# Side-chain replacements in a nanobody against a Penicillium aminoglycoside phosphotransferase domain-containing protein

A phenylalanine in a short helix marks the binding site on this Penicillium aminoglycoside phosphotransferase domain-containing protein. The starting nanobody covered it with CDR2, while CDR3 lay against nearby loops. All structures and binding effects were predicted by evaluating modelled interfaces, and none was measured.

Target sequence: MTKFSSIAENLPDESVREMNFLDSSFFKEPSKSLPTPAQVRALSTDIHANPQPQPVVFEECEVFVKFGPYVTVAEAQCLWMIKRTFGNEIPVPEIFGWRVDEENYVFLYMELIQGQTLQDGWNELDS

Starting nanobody, numbered sequentially along the chain: QVQLVESGGGLVQAGGSLRLSCAVSGRISSNYLVGWFRQAPGKEREFVATILLSNGNTLYADSVKGRFTISRDTAKNMVFLQMNSLKIEDTALYYCAVGELRSSPRYYSPDYYDYWGQGTQVTVSS

Predicted complex (target, then binder):
């Protein structure tokens, strides 16, 4: 087994439909819960009408939610690995958890980055 | 150096409720996760729920979400599992377990937990 196999053994299991990263900055505060998929969808257009909905921001709890039929748990796993491997050397948002709803749509819950969008951070990684 | 004693199991009709208790004694850290697992005959031990003692934040298995609630009483070093809307498939031996929170996020794995109780039987009848 290689070093990558050891890292892969610590990856969150993609079959887990509800994940909270309890050591993340969000969950270091007492009595925290992530917004539900229903709460997220209530603030957005119907996924069936728009399969690439805009992310939803929950300002009060400082959570950014990316969701939709093309969003995968693999993206959460990637963010977790990047943050664990590189810390703050690469400007990616911290992943707080995920939900998979009864229609199998994936909801990723991550750090709200002030003054920088997820798109901007992604472009820096590509360059 | 941690001892765990479960109680509150029993026989209950489907749709009913039970409350399990886990008394945690010995050297207790606020950084402990206290989890509930269950094992039905012929099956592997299955994650149910976990709670971080320091702040009360939780994680639930999908199969119990909305029906079960894990909670803590830090003054008494007790962890509880309130089980509502019980189904026949909830029949199992229920264990509480303790592990220390660390960077690995695999809280749903039995391997995460270092100390285990003896278990309390829950039987749901039709």
């Amino acid at each position: 087994m290689t070093k990558f196999s050891s890292i892969a053994e610590n990856l969150p299991d993609e079959s887990v439909r509800e994940m909270n990263f309890l050591d993340s900055s969000f969950f270091k505060e007492p009595s925290k819960s992530l917004p539900t998929p229903a709460q997220v969808r209530a603030l957005s257009t119907d996924i069936h009408a728009n399969p690439q909905p805009q992310p939803v921001v929950f300002e009060e709890c400082e959570v950014f939610v990316k969701f939709g039929p093309y969003v995968t748990v693999a993206e959460a796993q990637c963010l977790w690995m990047i943050k664990r491997t590189f810390g703050n050397e690469i400007p990616v948002p911290e992943i707080f958890g995920w939900r998979v709803d009864e229609e199998n749509y994936v909801f990723l819950y991550m750090e709200l980055i002030q003054g920088q969008t997820l798109q901007d951070g992604w472009n820096e990684l590509d360059s | 150096q941690v001892q765990l004693v479960e109680s509150g199991g029993g026989l209950v009709q489907a749709g009913g409720s039970l409350r399990l208790s886990c008394a945690v004694s010995g050297r207790i850290s606020s950084n402990y996760l206290v989890g509930w697992f269950r094992q039905a005959p012929g099956k592997e031990r299955e994650f149910v729920a976990t709670i971080l003692l320091s702040n009360g934040n939780t994680l639930y298995a999908d199969s119990v979400k909305g029906r079960f609630t894990i909670s803590r009483d830090t003054a008494k070093n007790m962890v509880f599992l309130q089980m509502n809307s019980l189904k026949i498939e909830d029949t199992a031996l229920y264990y509480c377990a303790v592990g220390e929170l660390r960077s690995s996020p695999r809280y749903y794995s039995p391997d995460y937990y270092d100390y285990w109780g003896q278990g309390t039987q829950v039987t749901v009848s039709s």

1. The first mutant combined Leu101→Phe, Pro105→Tyr and Arg106→Gln in CDR3. Leu101 had touched target Leu22 and Asp23, and Pro105 target Pro12, Phe21 and Trp80. Arg106 had met target Asn10 and hydrogen-bonded to the Leu11 backbone. In this binder, the replacements sharply reduced predicted binding. No reliable pose emerged, perhaps because the aromatic rings crowded the loop.

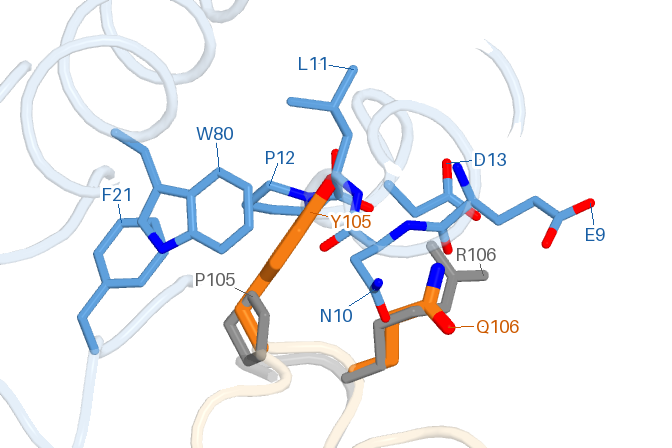
Pro105→Tyr and Arg106→Gln overlaid on the parent pose near target Asn10, Pro12, Phe21 and Trp80, with old side chains gray, new ones orange and target residues blue. Only one of the repeated predictions is pictured each time, with dashes for its possible hydrogen bonds; the text follows the consensus of the predictions, so the two can differ.

2. Asn55→Ser in CDR2 accompanied Pro110→Glu in CDR3. Asn55 had hydrogen-bonded to the target backbone at Phe27, Lys28 and Ser31 and touched Glu29 and Pro30; Pro110 had no stable contact. The mutant was predicted to bind more strongly and became the parent sequence. Ser55 kept the Phe27 bond and rested against Lys28, while Glu110 stayed free. Contacts were also lost elsewhere, so the contacts did not explain the gain.

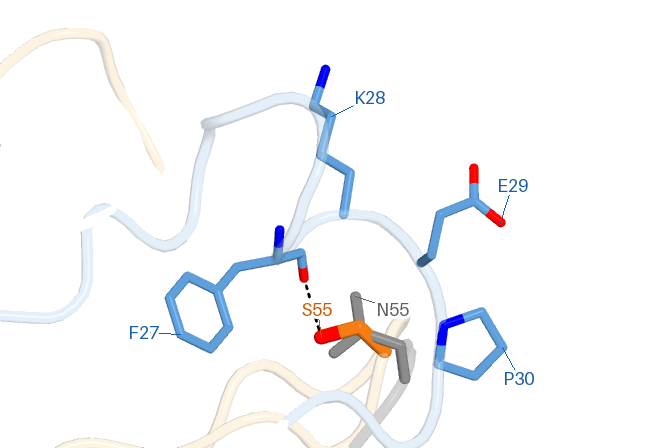
Asn55→Ser beside target Phe27, Lys28, Glu29 and Pro30.

3. Ser104→Gly, Arg106→Gly and Tyr108→Leu replaced residues that had contacted, respectively, target Asn10, the Leu11 backbone, and Asp13 and Val16. The combination was favorable for predicted binding and was carried forward. The Gly104 backbone hydrogen-bonded to target Asp23, Leu108 lay against target Pro12, and Gly106 made no lasting contact. Binder Pro105 also reached target Leu11, and binder Tyr107 and Asp62 gained bonds to the target backbone. The flexible glycines may have let CDR3 settle differently.

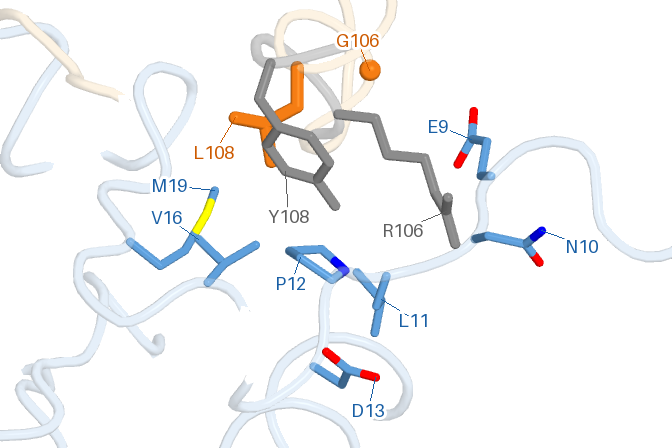
Tyr108→Leu and Arg106→Gly near target Asn10, Leu11, Pro12, Asp13 and Val16.

4. Ser103→Gly removed a side chain that had only grazed target Asp23, Trp80 and Arg84. All told, the mutant was predicted to bind far more weakly. It could not be placed reliably. The hydroxyl may have mattered more than its light contacts suggested, or another glycine may have left CDR3 too flexible.

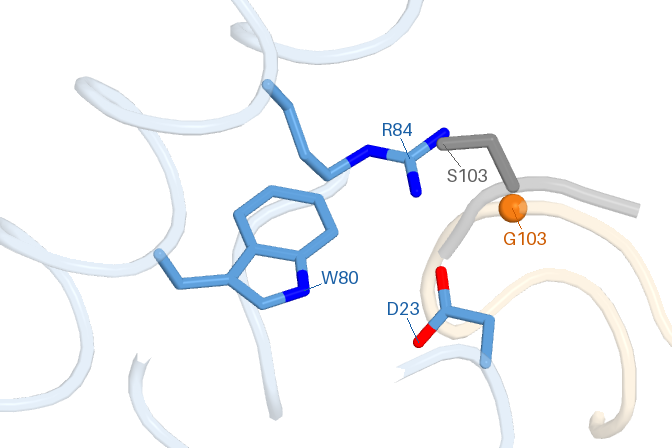
Ser103→Gly near target Asp23, Trp80 and Arg84.

5. Ser109→Leu was examined at a CDR3 position without persistent target contact. Predicted binding was enhanced, and the replacement entered the parent sequence. Leu109 formed no persistent contact either, leaving the gain unexplained by the interface.

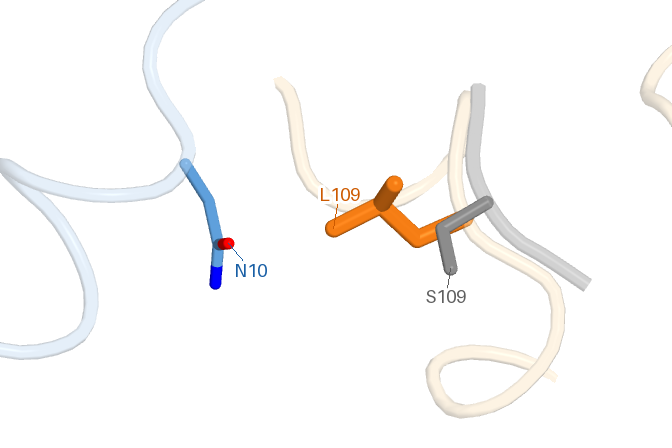
Ser109→Leu with target Asn10.

6. Ser55→Arg, Arg102→Met and Leu109→Ile were combined. Ser55 had contacted target Phe27 and Lys28, Arg102 had brushed target Asp23, and Leu109 had no steady partner. The replacements greatly reduced predicted binding. No dependable pose was found; a long, cationic arginine may have fitted poorly beside target Lys28.

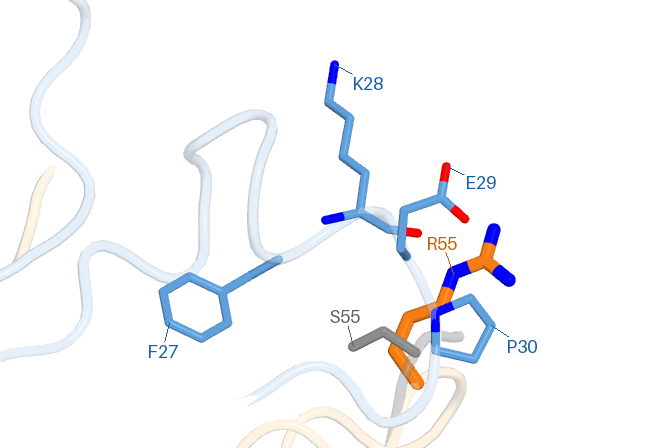
Ser55→Arg beside target Phe27, Lys28, Glu29 and Pro30.

7. Arg102→Lys was paired with Pro105→Ala. Arg102 had skimmed target Asp23, whereas Pro105 had nestled against target Leu11, Pro12 and Phe21. The mutant was expected to bind much less strongly than the parent sequence. Lys102 behaved like the arginine, but Ala105 retained only Phe21. Losing the proline ring plausibly cost both nonpolar contact and loop rigidity.

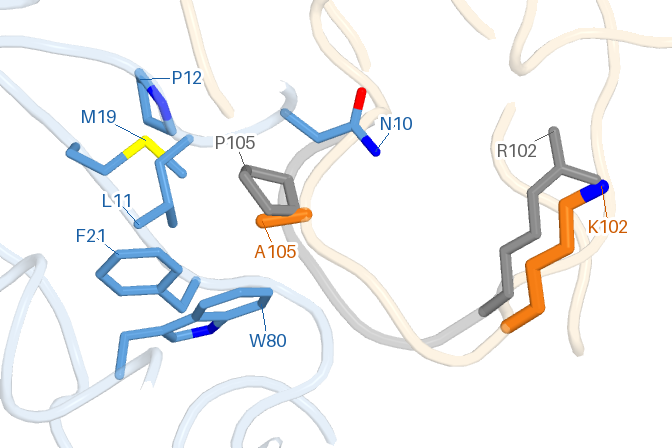
Pro105→Ala and Arg102→Lys, with target Leu11, Pro12, Phe21 and Trp80.

8. Leu33→Val in CDR1 joined Ser55→Leu and Thr58→Tyr in CDR2. Leu33 had lightly touched target Leu22, Ser55 had met target Phe27 and Lys28, and the Thr58 backbone had bonded to target Asn20. The set was strongly unfavorable for predicted binding. The pose was uncertain, possibly because leucine could not reproduce the serine's side-chain hydrogen bond.

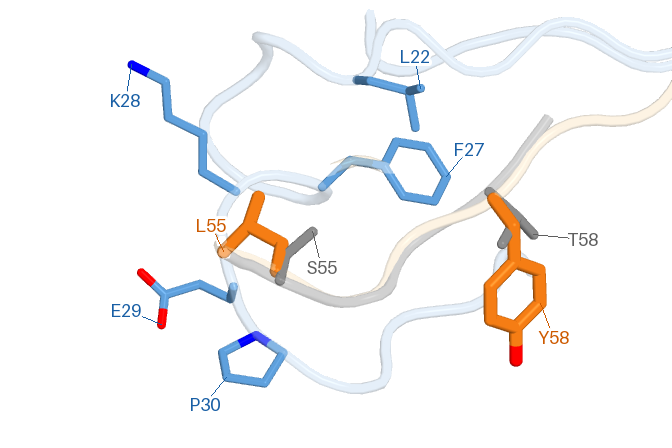
Ser55→Leu and Thr58→Tyr overlaid on the parent pose near target Leu22, Phe27 and Lys28.

9. Asn57→Gln was combined with Pro105→Ala. Asn57 had hydrogen-bonded to the target backbone at Phe27, Glu29 and Lys32 and leaned on Phe27 and Lys32; Pro105 had covered target Leu11, Pro12 and Phe21. Overall, modelled binding was far weaker. Gln57 lost the Phe27 bond and the Lys32 packing, suggesting that the longer amide fitted less well. Ala105 again touched only Phe21, so either replacement could have contributed.

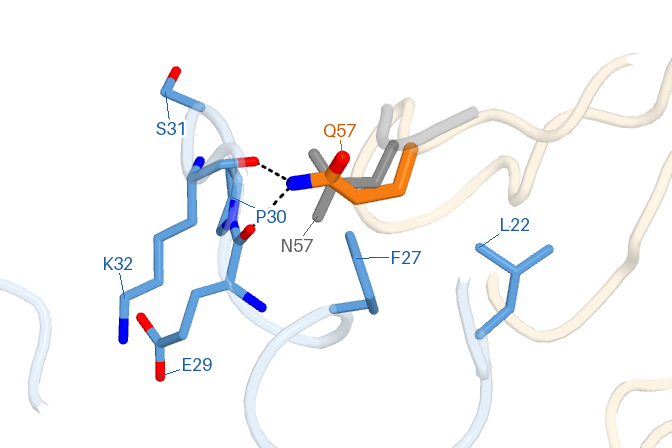
Asn57→Gln among target Phe27, Glu29, Ser31 and Lys32.

10. Leu59→Asn and Tyr107→Leu were examined together. Leu59 had rested on target Met19 and Asn20. Tyr107 had lain against target Met19 and Leu22 and bonded to the Asn20 and Leu22 backbone. Predicted binding was greatly diminished. No credible pose remained, perhaps because both replacements reduced the nonpolar cover over Met19.

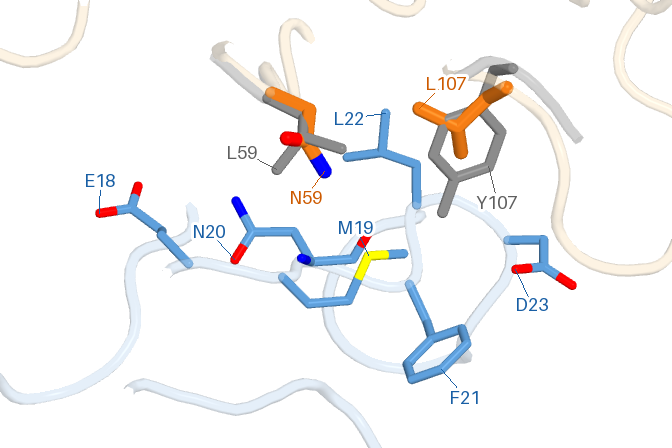
Tyr107→Leu and Leu59→Asn overlaid on the parent pose near target Met19, Asn20 and Leu22.

11. Thr58→His and Leu59→Phe altered the CDR2 pair that had bonded to target Asn20 and covered Met19. In this binder, they lowered predicted binding substantially. Phe59 additionally reached target Glu18, but His58 lost the Asn20 bond. Framework Asp62 left target Arg17 and approached the like-charged Glu18. The larger rings may have displaced this edge of the interface, outweighing new CDR3 contacts with target Leu22 and Asp23.

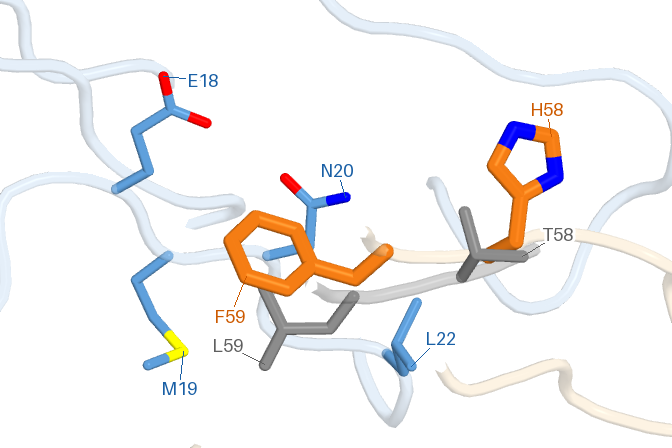
Leu59→Phe and Thr58→His beside target Glu18, Met19, Asn20 and Leu22.

12. Leu52→Ser in CDR2 accompanied Tyr107→Lys and Leu109→His. Leu52 had grazed target Leu22 and Phe27, Tyr107 had engaged target Met19, Asn20 and Leu22, and Leu109 had no regular contact. The mutant appeared, by prediction, to bind far less strongly than the parent sequence. Its placement was unresolved. A charged lysine was probably a poor substitute for a ring lying on nonpolar side chains.

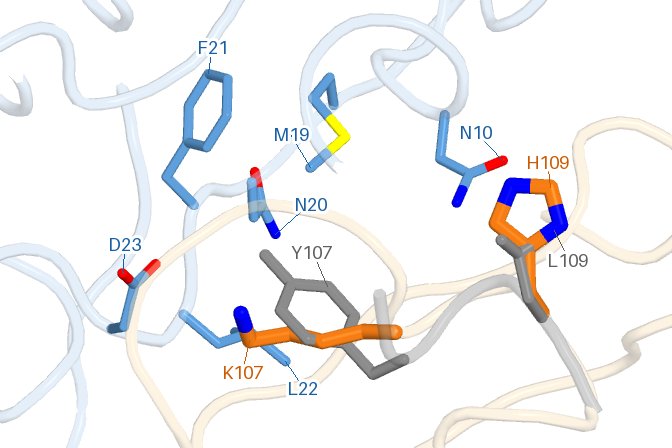
Tyr107→Lys and Leu109→His overlaid on the parent pose near target Asn10, Met19, Asn20 and Leu22.

13. Ser55→Tyr, Asn57→Asp and Ser103→Gln were introduced together. Ser55 and Asn57 had bonded to the target backbone around Phe27, and Ser103, in this parent sequence, to target Arg84. The combination was highly unfavorable for predicted binding. It gave no trustworthy pose. Aspartate cannot donate hydrogen bonds as asparagine does, which may have compounded the added bulk at position 55.

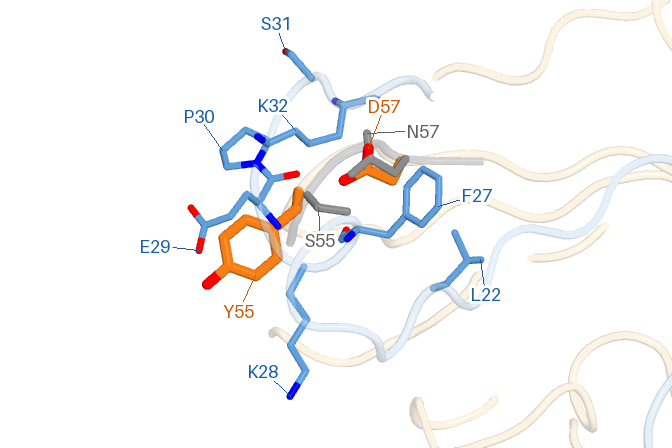
Asn57→Asp and Ser55→Tyr overlaid on the parent pose near target Phe27, Lys28, Glu29 and Lys32.

14. Ser55→Phe and Tyr107→Trp replaced the residues contacting target Phe27 and Lys28, and target Met19, Asn20 and Leu22, respectively. Taken together, they made computed binding much weaker. The nanobody adopted another pose, with Phe55 against target Pro35, Gln39, Phe58 and Cys61, and Trp107 at target Ala42. The original site may not have accommodated these larger side chains.

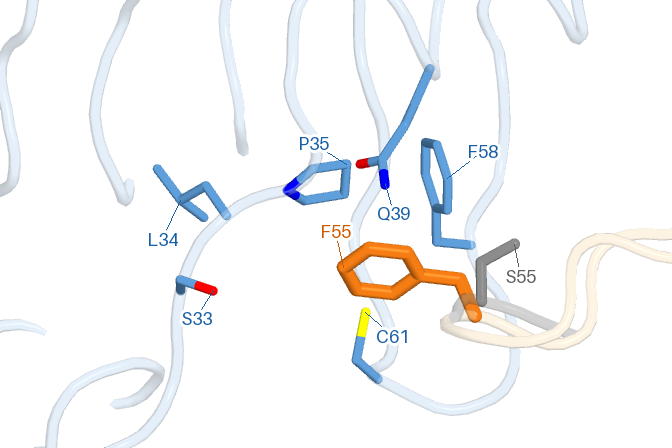
Ser55→Phe near target Pro35, Gln39, Phe58 and Cys61, with the parent binder overlaid on the new pose.

15. Ser55→Trp was examined alone, replacing the serine that had met target Phe27 and Lys28. Predicted binding was severely diminished. The pose changed, and Trp55 lay against target Leu34, Pro35, Gln39, Phe58 and Cys61, hydrogen-bonding to Gln39. Bulk at position 55 therefore seemed sufficient to disrupt the original arrangement.

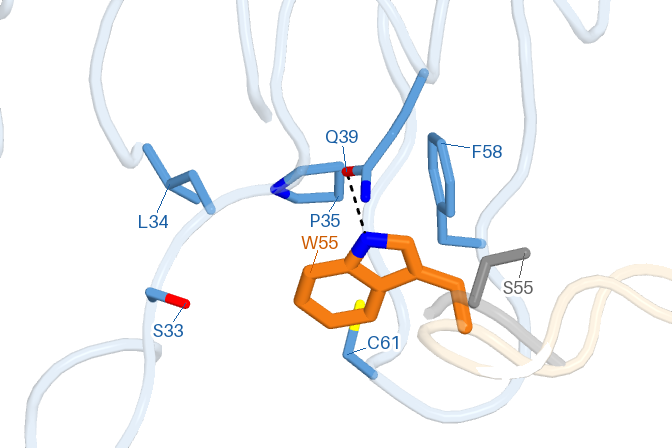
Ser55→Trp near target Leu34, Pro35, Gln39, Phe58 and Cys61, with the parent binder overlaid on the new pose.

The best design was mutant 5, carrying Asn55→Ser, Ser104→Gly, Arg106→Gly, Tyr108→Leu, Ser109→Leu and Pro110→Glu. Its interface was modelled with confidence, and its predicted binding far exceeded that of the starting nanobody.

Final sequence: QVQLVESGGGLVQAGGSLRLSCAVSGRISSNYLVGWFRQAPGKEREFVATILLSSGNTLYADSVKGRFTISRDTAKNMVFLQMNSLKIEDTALYYCAVGELRSGPGYLLEDYYDYWGQGTQVTVSS

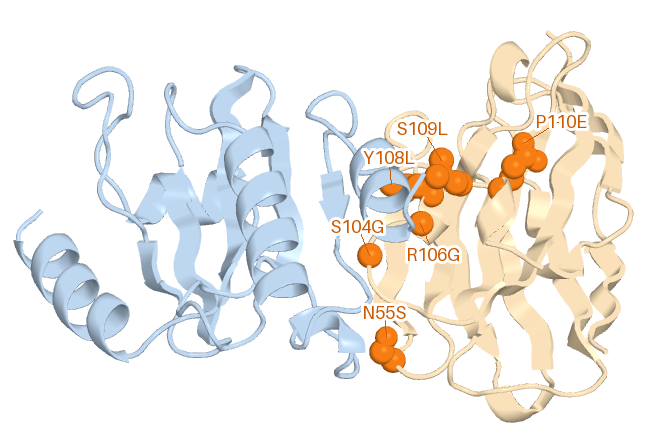
The final complex, with the target pale blue, the binder pale orange and side chains differing from the start shown as orange spheres.

The predictions favored small polar CDR2 residues, Ser55 and Asn57, bonding to the target backbone around Phe27. They also favored binder Leu59 and Tyr107 over target Met19, with the tyrosine extending to Leu22, and binder Pro105 against target Leu11, Pro12 and Phe21. Binder Thr58 bonded to target Asn20, while framework Asp62 and Lys65 met the oppositely charged target Arg17 and Glu18. In CDR3, the predictions preferred Ser103 near target Arg84, Gly104, Gly106 and Leu108 as a group, and Leu109 despite its lack of steady contact.

The clearest changes to avoid were tryptophan at binder position 55 and glycine at 103, each disfavored alone. Other bulky residues at 55, and replacements at 57, 58, 59, 105 and 107, were disfavored only in combinations, so their individual costs remained uncertain.